Reading a minibinder interface on a NUDIX hydrolase

The surface this binder covers on its target, a NUDIX hydrolase, is a stretch of beta strands rich in hydrophobic side chains, bordered by loops and helices. The binder is a 63-residue miniprotein with three helices. All structures and binding outcomes here come from computation, and none has been measured.

The target sequence: MSNAINGQLITHDSEGAIKRDYLYRVSIKALIYNDAGQILVVKEDGRPLWDLPGGGMDYGETFESALKRELYEEVGYKGNLRYQLFDASDEIYVERIDANQICFSCRVWTENFDFSAGVDADEVMFIDPEELRLQESESGAPIRYNVHLKWQKLCGANSLPTE

The starting binder: MTKEEVLQDLLRRLKEAMERFQPGGTVQDVQEFMMQLRKEQDKYGFDVKQFFKDFHEYLVENN

In silico complex, binder last:
């Protein structure tokens, strides 16, 4: 029997008595750049702020299936993709679902940049990273700009021989 | 094991788990890791928020 709550998976049955503060909603966010180094962002229906594509992973999904589903639902993308998980962060208690959240950041490469607002989004576009930073500093929203910085830091540490 | 040794082991295990997730990791794998992390937190009293702040630095140092 599944005890999923808003994209979380329950790995033990009720006989094992799972504490609610051990339950996590698992989400994934996709970092996609165009050739100019701009970041793909979405505005979900009725929300005023840019966010990275992505959301909660459903019971039984792999990271790949969740990425494909979220990209289709939000930015209309149906093609192949390659991806690399590069961070796990942002444990935030989510009051609406009475659960903690862990968010995985994922660098995603797509076959093309033919994105459009899907059924779950009002707008889709590429913006400069600075625009994302300014939005987040002005609004106090969760910082998706840090996802960009973390990827850059890993690329610099990992092997780019300089400059 | 000391608290510091447990924390370093958990950071290593999370990095290794993320590498395994690439071909076929599931949400169940993530939930199992998080449950273990919280059980160790109860035992050793470390700060989970600080753990995740440290995790990125760990990835930079150990990539």

Each step makes one or two mutations in the best binder so far, the incumbent, and is judged against it.

What's the binding verdict on leucine 14 to lysine with aspartate 42 to histidine? Unfavorable: much weaker predicted binding. Binder Leu14, in the first helix, only grazes target Ala88, while Asp42, in the second, forms a salt bridge with target Lys19 and a hydrogen bond with Tyr22. The variant cannot be placed reliably. Losing the acid could matter, as could charging a hydrophobic position, but the two are not separated.

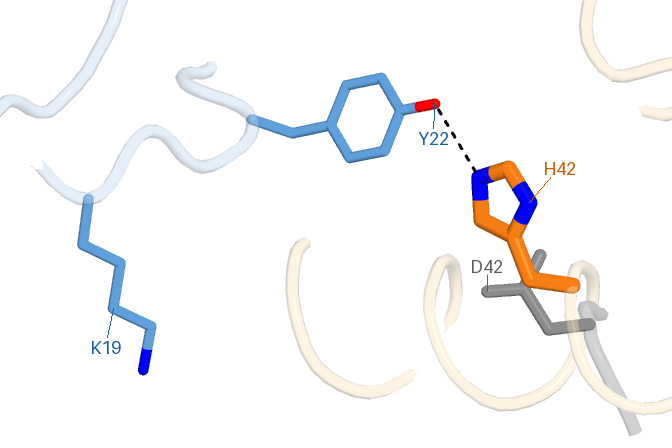
Aspartate 42 to histidine beside target Lys19 and Tyr22, with the old side chain gray, the new one orange and target residues blue. Dashes in these pictures mark polar contacts in a single prediction; the discussion ignores those that don't recur across predictions.

Does phenylalanine 55 to isoleucine help, hurt or make no difference? It hurts badly in the prediction. Phe55, in the binder's third helix, rests against target Ala88, and with isoleucine no convincing complex forms. A smaller, beta-branched side chain probably cannot fill the ring's space.

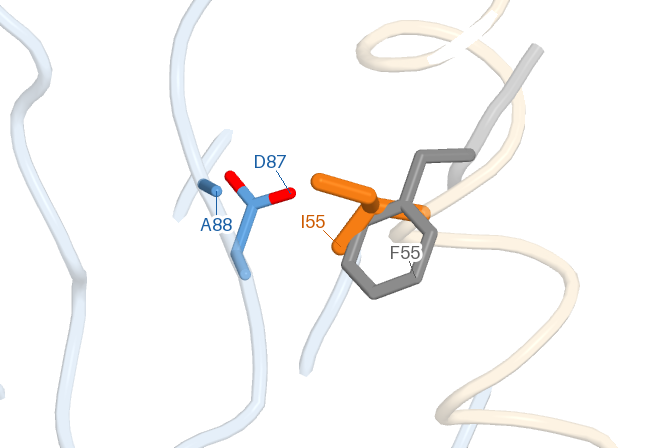
Phenylalanine 55 to isoleucine, with target Asp87 and Ala88.

How would you describe the impact of phenylalanine 21 to valine? Negative, the model suggests. From the first helix, binder Phe21 reaches a hydrophobic cluster of target Phe63, Leu85 and Phe104. Valine touches only Phe63, so being greasy seems insufficient without the reach.

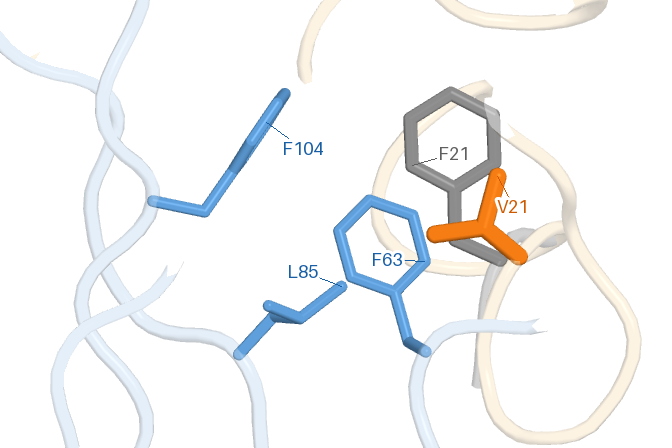
Phenylalanine 21 to valine, with target Phe63, Leu85 and Phe104.

Does arginine 38 to phenylalanine do anything to binding at all? Yes, it is predicted to weaken it. Binder Arg38, in the second helix, lies against target Tyr22 and Tyr24, hydrogen bonds to Tyr24 and the Asp21 backbone, and pairs with Glu91. Phenylalanine keeps only the Tyr24 packing, and the missing polar bonds plausibly explain the drop. Elsewhere, binder Phe52 gains target Asp90 and binder His56 loses target Leu154.

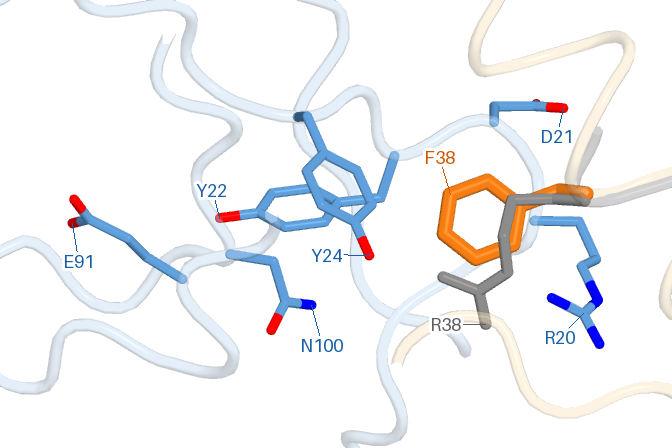
Arginine 38 to phenylalanine among target Asp21, Tyr22, Tyr24 and Glu91.

What are phenylalanine 21 to histidine and lysine 49 to leucine likely to do to binding? Diminish it sharply, by the computation. Binder Lys49, in the third helix, only brushes target Glu91, so suspicion falls on putting a polar ring in Phe21's hydrophobic site. With two mutations and no trustworthy structure, that remains a guess.

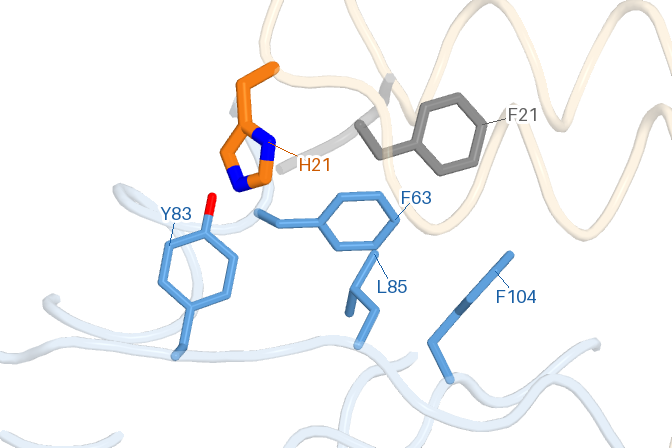
Phenylalanine 21 to histidine, overlaid on the earlier pose, near target Phe63, Tyr83, Leu85 and Phe104.

What happens if we go with phenylalanine 52 to tyrosine and histidine 56 to phenylalanine? Predicted binding improves, and both third-helix mutations enter the incumbent. Binder Phe52 touches target Ala88, Ser89 and Ile102, whereas tyrosine keeps only Ala88. Binder position 56 leaves target Lys150 and Leu154 for Leu85, Phe86, Asp87, Ala88 and Phe104, a largely hydrophobic surface that should suit phenylalanine.

The whole binder also shifts. Its Thr26, Val27 and Gln28 pick up contacts with the target loop at Tyr59 and Gly60, while its Met18 gives up target Phe86, Asp87 and Phe104. Neither mutation can take the credit alone.

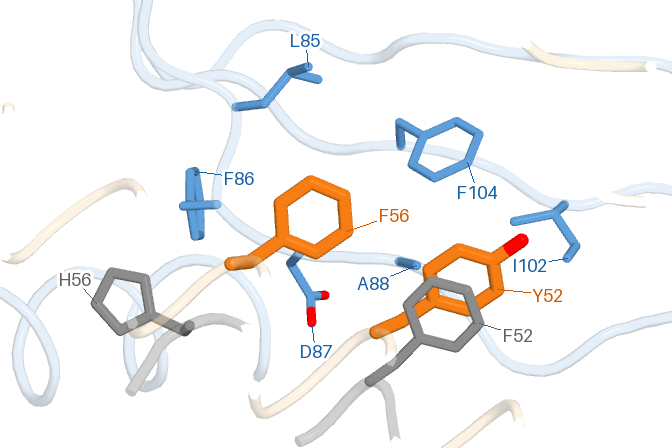
Histidine 56 to phenylalanine and phenylalanine 52 to tyrosine, with the old binder overlaid on the new pose, near target Leu85 through Ala88, Ile102 and Phe104.

What's the verdict on phenylalanine 21 to glutamine with valine 27 to alanine? Unfavorable: far weaker modelled binding, with no dependable placement. Binder Val27, early in the second helix, nestles against target Val26, Met57 and Tyr59 and shares a backbone hydrogen bond with Glu61. Both mutations strip hydrophobic surface from the interface, and either could be responsible.

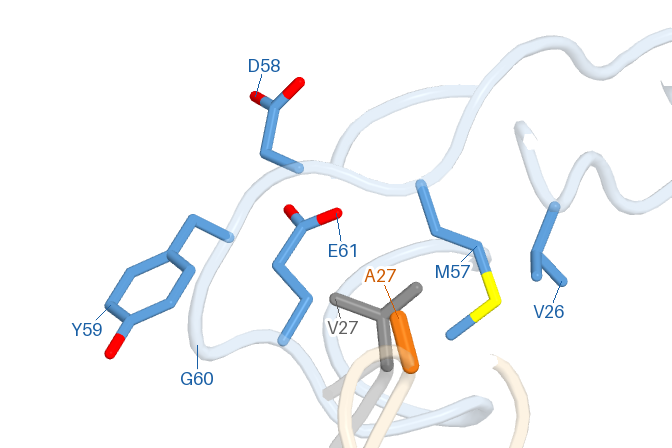
Valine 27 to alanine, with target Val26 and Met57 through Glu61.

How do proline 23 to alanine and methionine 35 to glutamine rate? They hurt predicted binding. Binder Pro23, in a loop, skims target Thr62 and Tyr83, while alanine makes no lasting contact. Binder Met35, in the second helix, leans on target Tyr22 and Tyr24; glutamine keeps Tyr22 and bonds to its backbone, but loses Tyr24. Binder Gln22 gains hydrogen bonds too, while binder Met34 loses target Val26 and Phe104. The new bonds apparently do not repay the lost packing or loop stiffness.

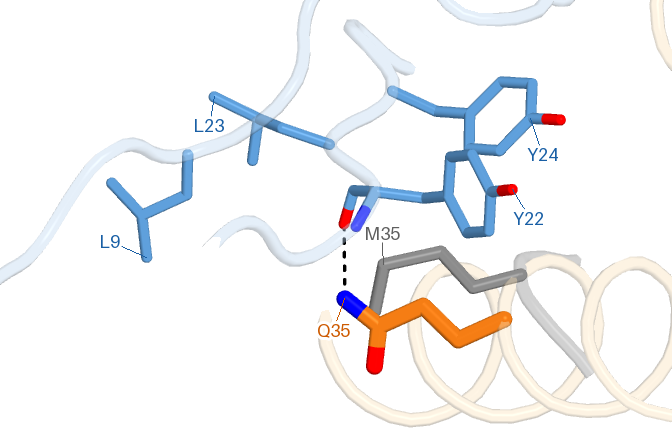
Methionine 35 to glutamine, with target Tyr22, Leu23 and Tyr24.

How would you describe the impact of phenylalanine 56 to tryptophan? Strongly positive in the prediction, and this becomes the incumbent. The binder shifts again. Its Trp56 keeps target Asp87 but trades the other strand contacts for Lys150, Lys153 and Leu154 on a target helix. Binder Met18 recovers target Phe86, Asp87 and Phe104, although some contacts with target Gly60 and Val26 go. The broad indole probably bridges strand and helix, lying against the lysines' hydrocarbon stems and leaving room for the methionine.

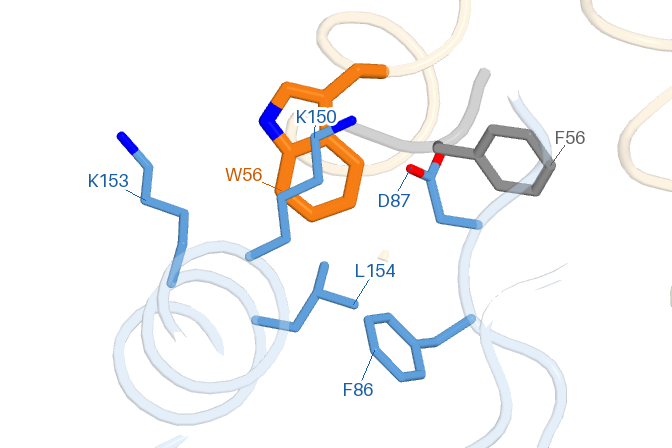
Phenylalanine 56 to tryptophan, with the old binder overlaid on the new pose, near target Asp87, Lys150, Lys153 and Leu154.

Do arginine 38 to lysine and lysine 39 to arginine do anything at all? Not really: the pair is computed to be neutral, and the incumbent stays. Binder position 38 still lies against target Tyr22 and Tyr24, and position 39 against Tyr22. They add salt bridges to target Glu91 and Asp21 respectively, while binder Tyr52 loses target Asp90. Such bridges may earn little where water competes for the charges.

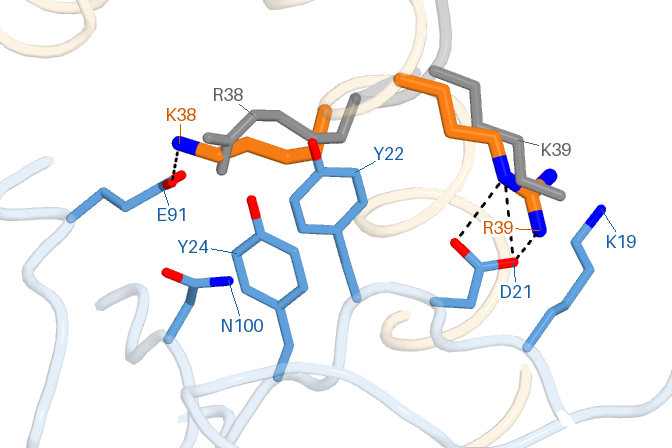
Arginine 38 to lysine and lysine 39 to arginine, with target Asp21, Tyr22, Tyr24 and Glu91.

What are glycine 24 to threonine and glutamine 28 to leucine likely to do? Greatly diminish predicted binding, leaving the binder's position uncertain. Binder Gly24, in a loop, hardly meets target Thr62, while binder Gln28 rests on target Tyr59 and hydrogen bonds to the Gly60 backbone. Leucine's side chain cannot hydrogen bond, and threonine may strain a turn that needs glycine.

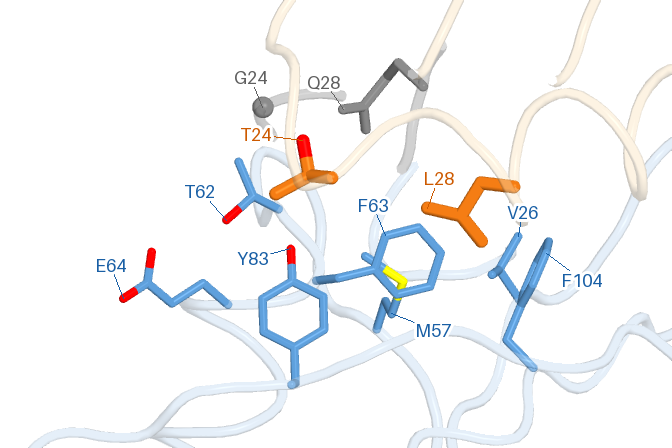
Glutamine 28 to leucine and glycine 24 to threonine, overlaid on the earlier pose, near target Met57, Thr62 and Phe63.

What happens if we go with leucine 59 to valine? Modelled binding gets much weaker, and no reliable complex emerges. Binder Leu59, in the third helix, makes only glancing contact with target Phe86, Asp87 and Leu154, which does not explain so large a loss. Valine's poorer fit in helices may contribute.

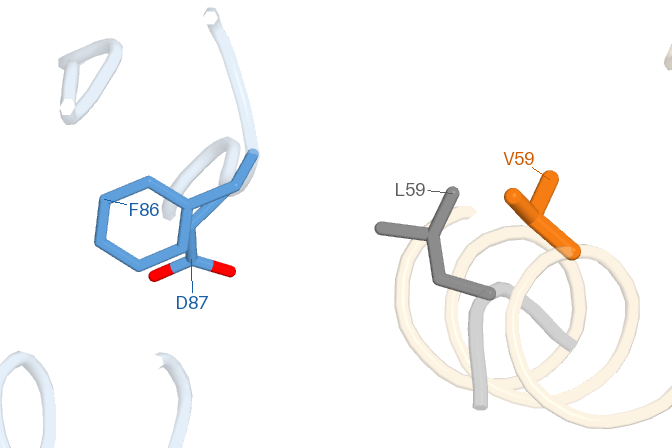
Leucine 59 to valine, with target Phe86 and Asp87.

What's the verdict on valine 27 to tyrosine? Indifferent: no real change in predicted binding, so valine stays. Tyrosine retains the contacts with target Val26, Met57, Tyr59 and Glu61, adding Asp58 and a hydrogen bond to the Tyr24 backbone. Binder Gly25, Gln28 and Leu59 gain contacts as well. There seems to be room for a ring, but extra contacts need not make a better design.

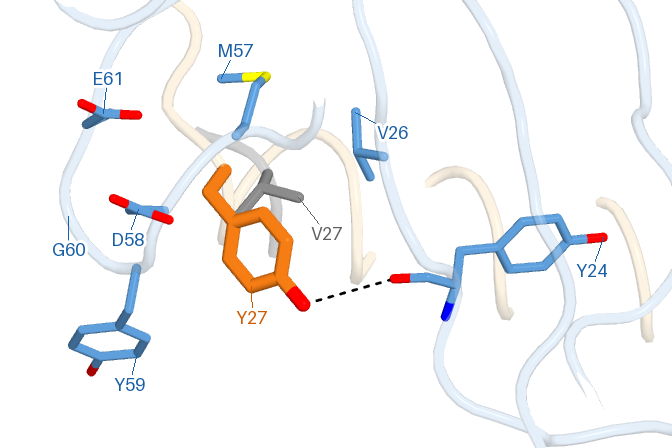
Valine 27 to tyrosine, with target Tyr24, Val26 and Met57 through Glu61.

Do phenylalanine 21 to leucine and aspartate 42 to proline help, hurt or neither? They hurt severely in the model, which finds no credible placement. In the incumbent, Phe21 touches target Phe63, and Asp42 hydrogen bonds to target Tyr22. Proline cannot make that side-chain bond and tends to disrupt helices, though losing the aromatic ring may also count.

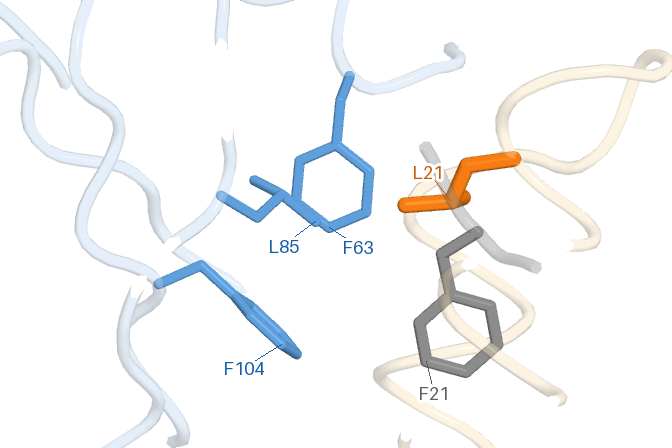
Phenylalanine 21 to leucine, overlaid on the earlier pose, near target Phe63, Leu85 and Phe104.

How would you describe the impact of aspartate 42 to serine? Very negative, as computed, with no settled binding arrangement. This time binder position 42 changes alone. Serine is shorter and uncharged, and probably cannot replace the carboxylate as a partner for target Tyr22.

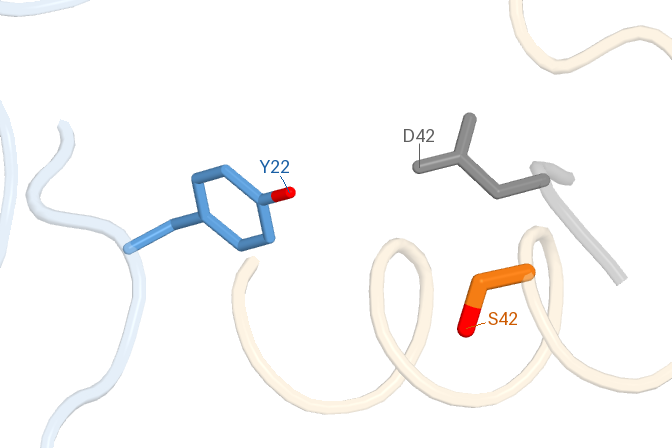
Aspartate 42 to serine, with target Tyr22.

Does glutamine 31 to glutamate do anything at all? Yes, it greatly weakens predicted binding. Binder Gln31, in the second helix, hydrogen bonds to the backbone of target Tyr24, whereas glutamate merely skims Tyr24 and Val26. The amide likely donates to a backbone carbonyl, something a carboxylate cannot do. Binder Asn63 also loses its hold on target Leu154.

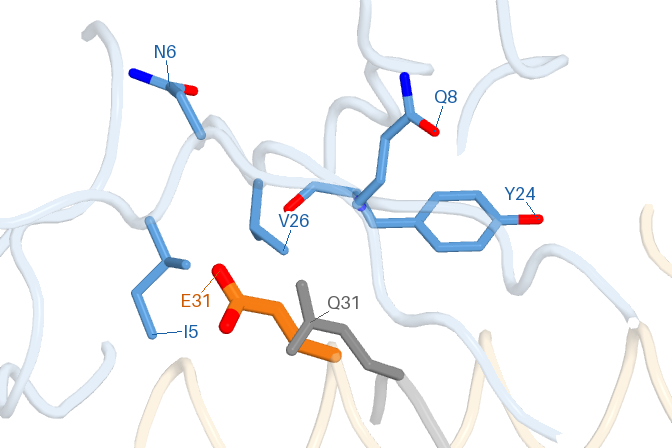
Glutamine 31 to glutamate, with target Gln8, Tyr24 and Val26.

What's glutamine 28 to glutamate likely to do? Next to nothing, by the prediction, and the incumbent stands. Either binder residue lies against target Tyr59 and bonds to the Gly60 backbone. Unlike the bond at binder position 31, this one apparently needs no side-chain amide.

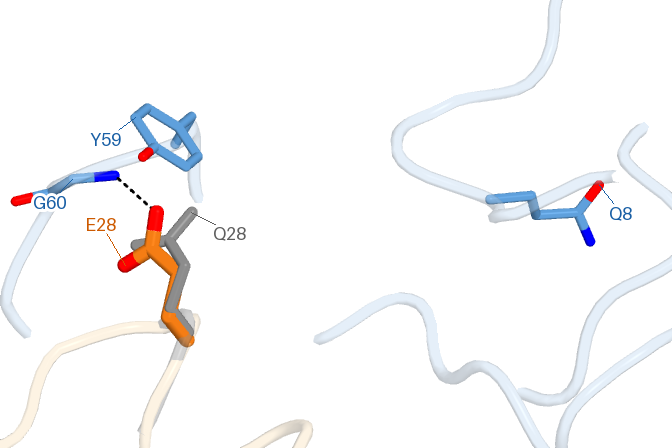
Glutamine 28 to glutamate, with target Gln8, Tyr59 and Gly60.

What happens if we go with arginine 38 to methionine and leucine 59 to isoleucine? Expected binding gets far weaker, and the complex is poorly defined. Methionine removes the charge beside target Tyr22 and Tyr24. Isoleucine, like valine earlier, brings beta branching where leucine lightly meets target Phe86, Asp87 and Leu154. Both binder positions have suffered from single mutations, so either could be at fault.

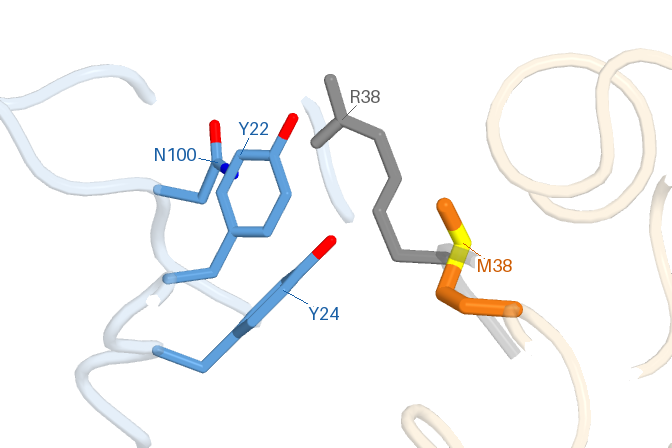
Arginine 38 to methionine, with target Tyr22, Tyr24 and Asn100.

The best design overall carries phenylalanine 52 to tyrosine and histidine 56 to tryptophan. It is predicted to bind far better than the start, with a confidently modelled interface.

Its sequence: MTKEEVLQDLLRRLKEAMERFQPGGTVQDVQEFMMQLRKEQDKYGFDVKQFYKDFWEYLVENN

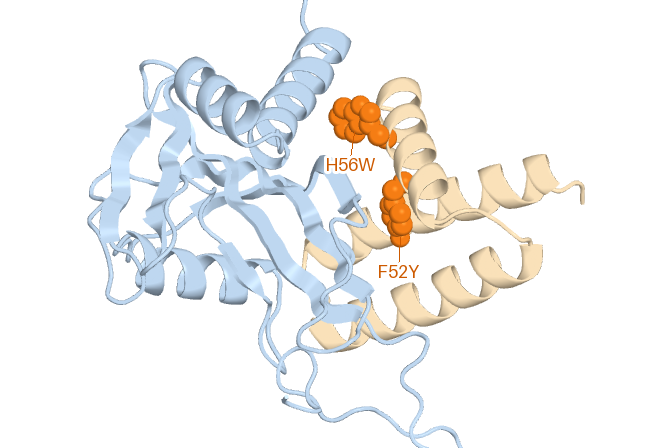
The whole final complex, with the target pale blue, the binder pale orange and side chains that differ from the start as orange spheres.

For this target, the predictions favor a hydrophobic center, with binder Met18, Phe21, Val30, Met34 and Tyr52 covering the target's strands and nearby Phe63. Phenylalanine fares best of the residues tried at binder position 21. The clearest gain comes from tryptophan at 56, spanning target Asp87 and the helix bearing Lys150, Lys153 and Leu154. The contribution of binder Tyr52 is never isolated.

Around that center, the predictions favor specific polar partners on the binder: an amide at 31 for the backbone of target Tyr24, aspartate at 42 for target Tyr22, and a long, positive side chain at 38 against both tyrosines. Binder Gln22 bonds to the target backbone at Tyr83 and Leu85, though no step tests it. There is some freedom at binder 27, which accepts tyrosine, and 28, which accepts glutamate.

The binder changes they advise against are shrinking Phe21 or Phe55, placing an acid at 31, replacing Asp42, and putting phenylalanine at 38 or a beta-branched residue at 59, even though that position has so little contact with the target.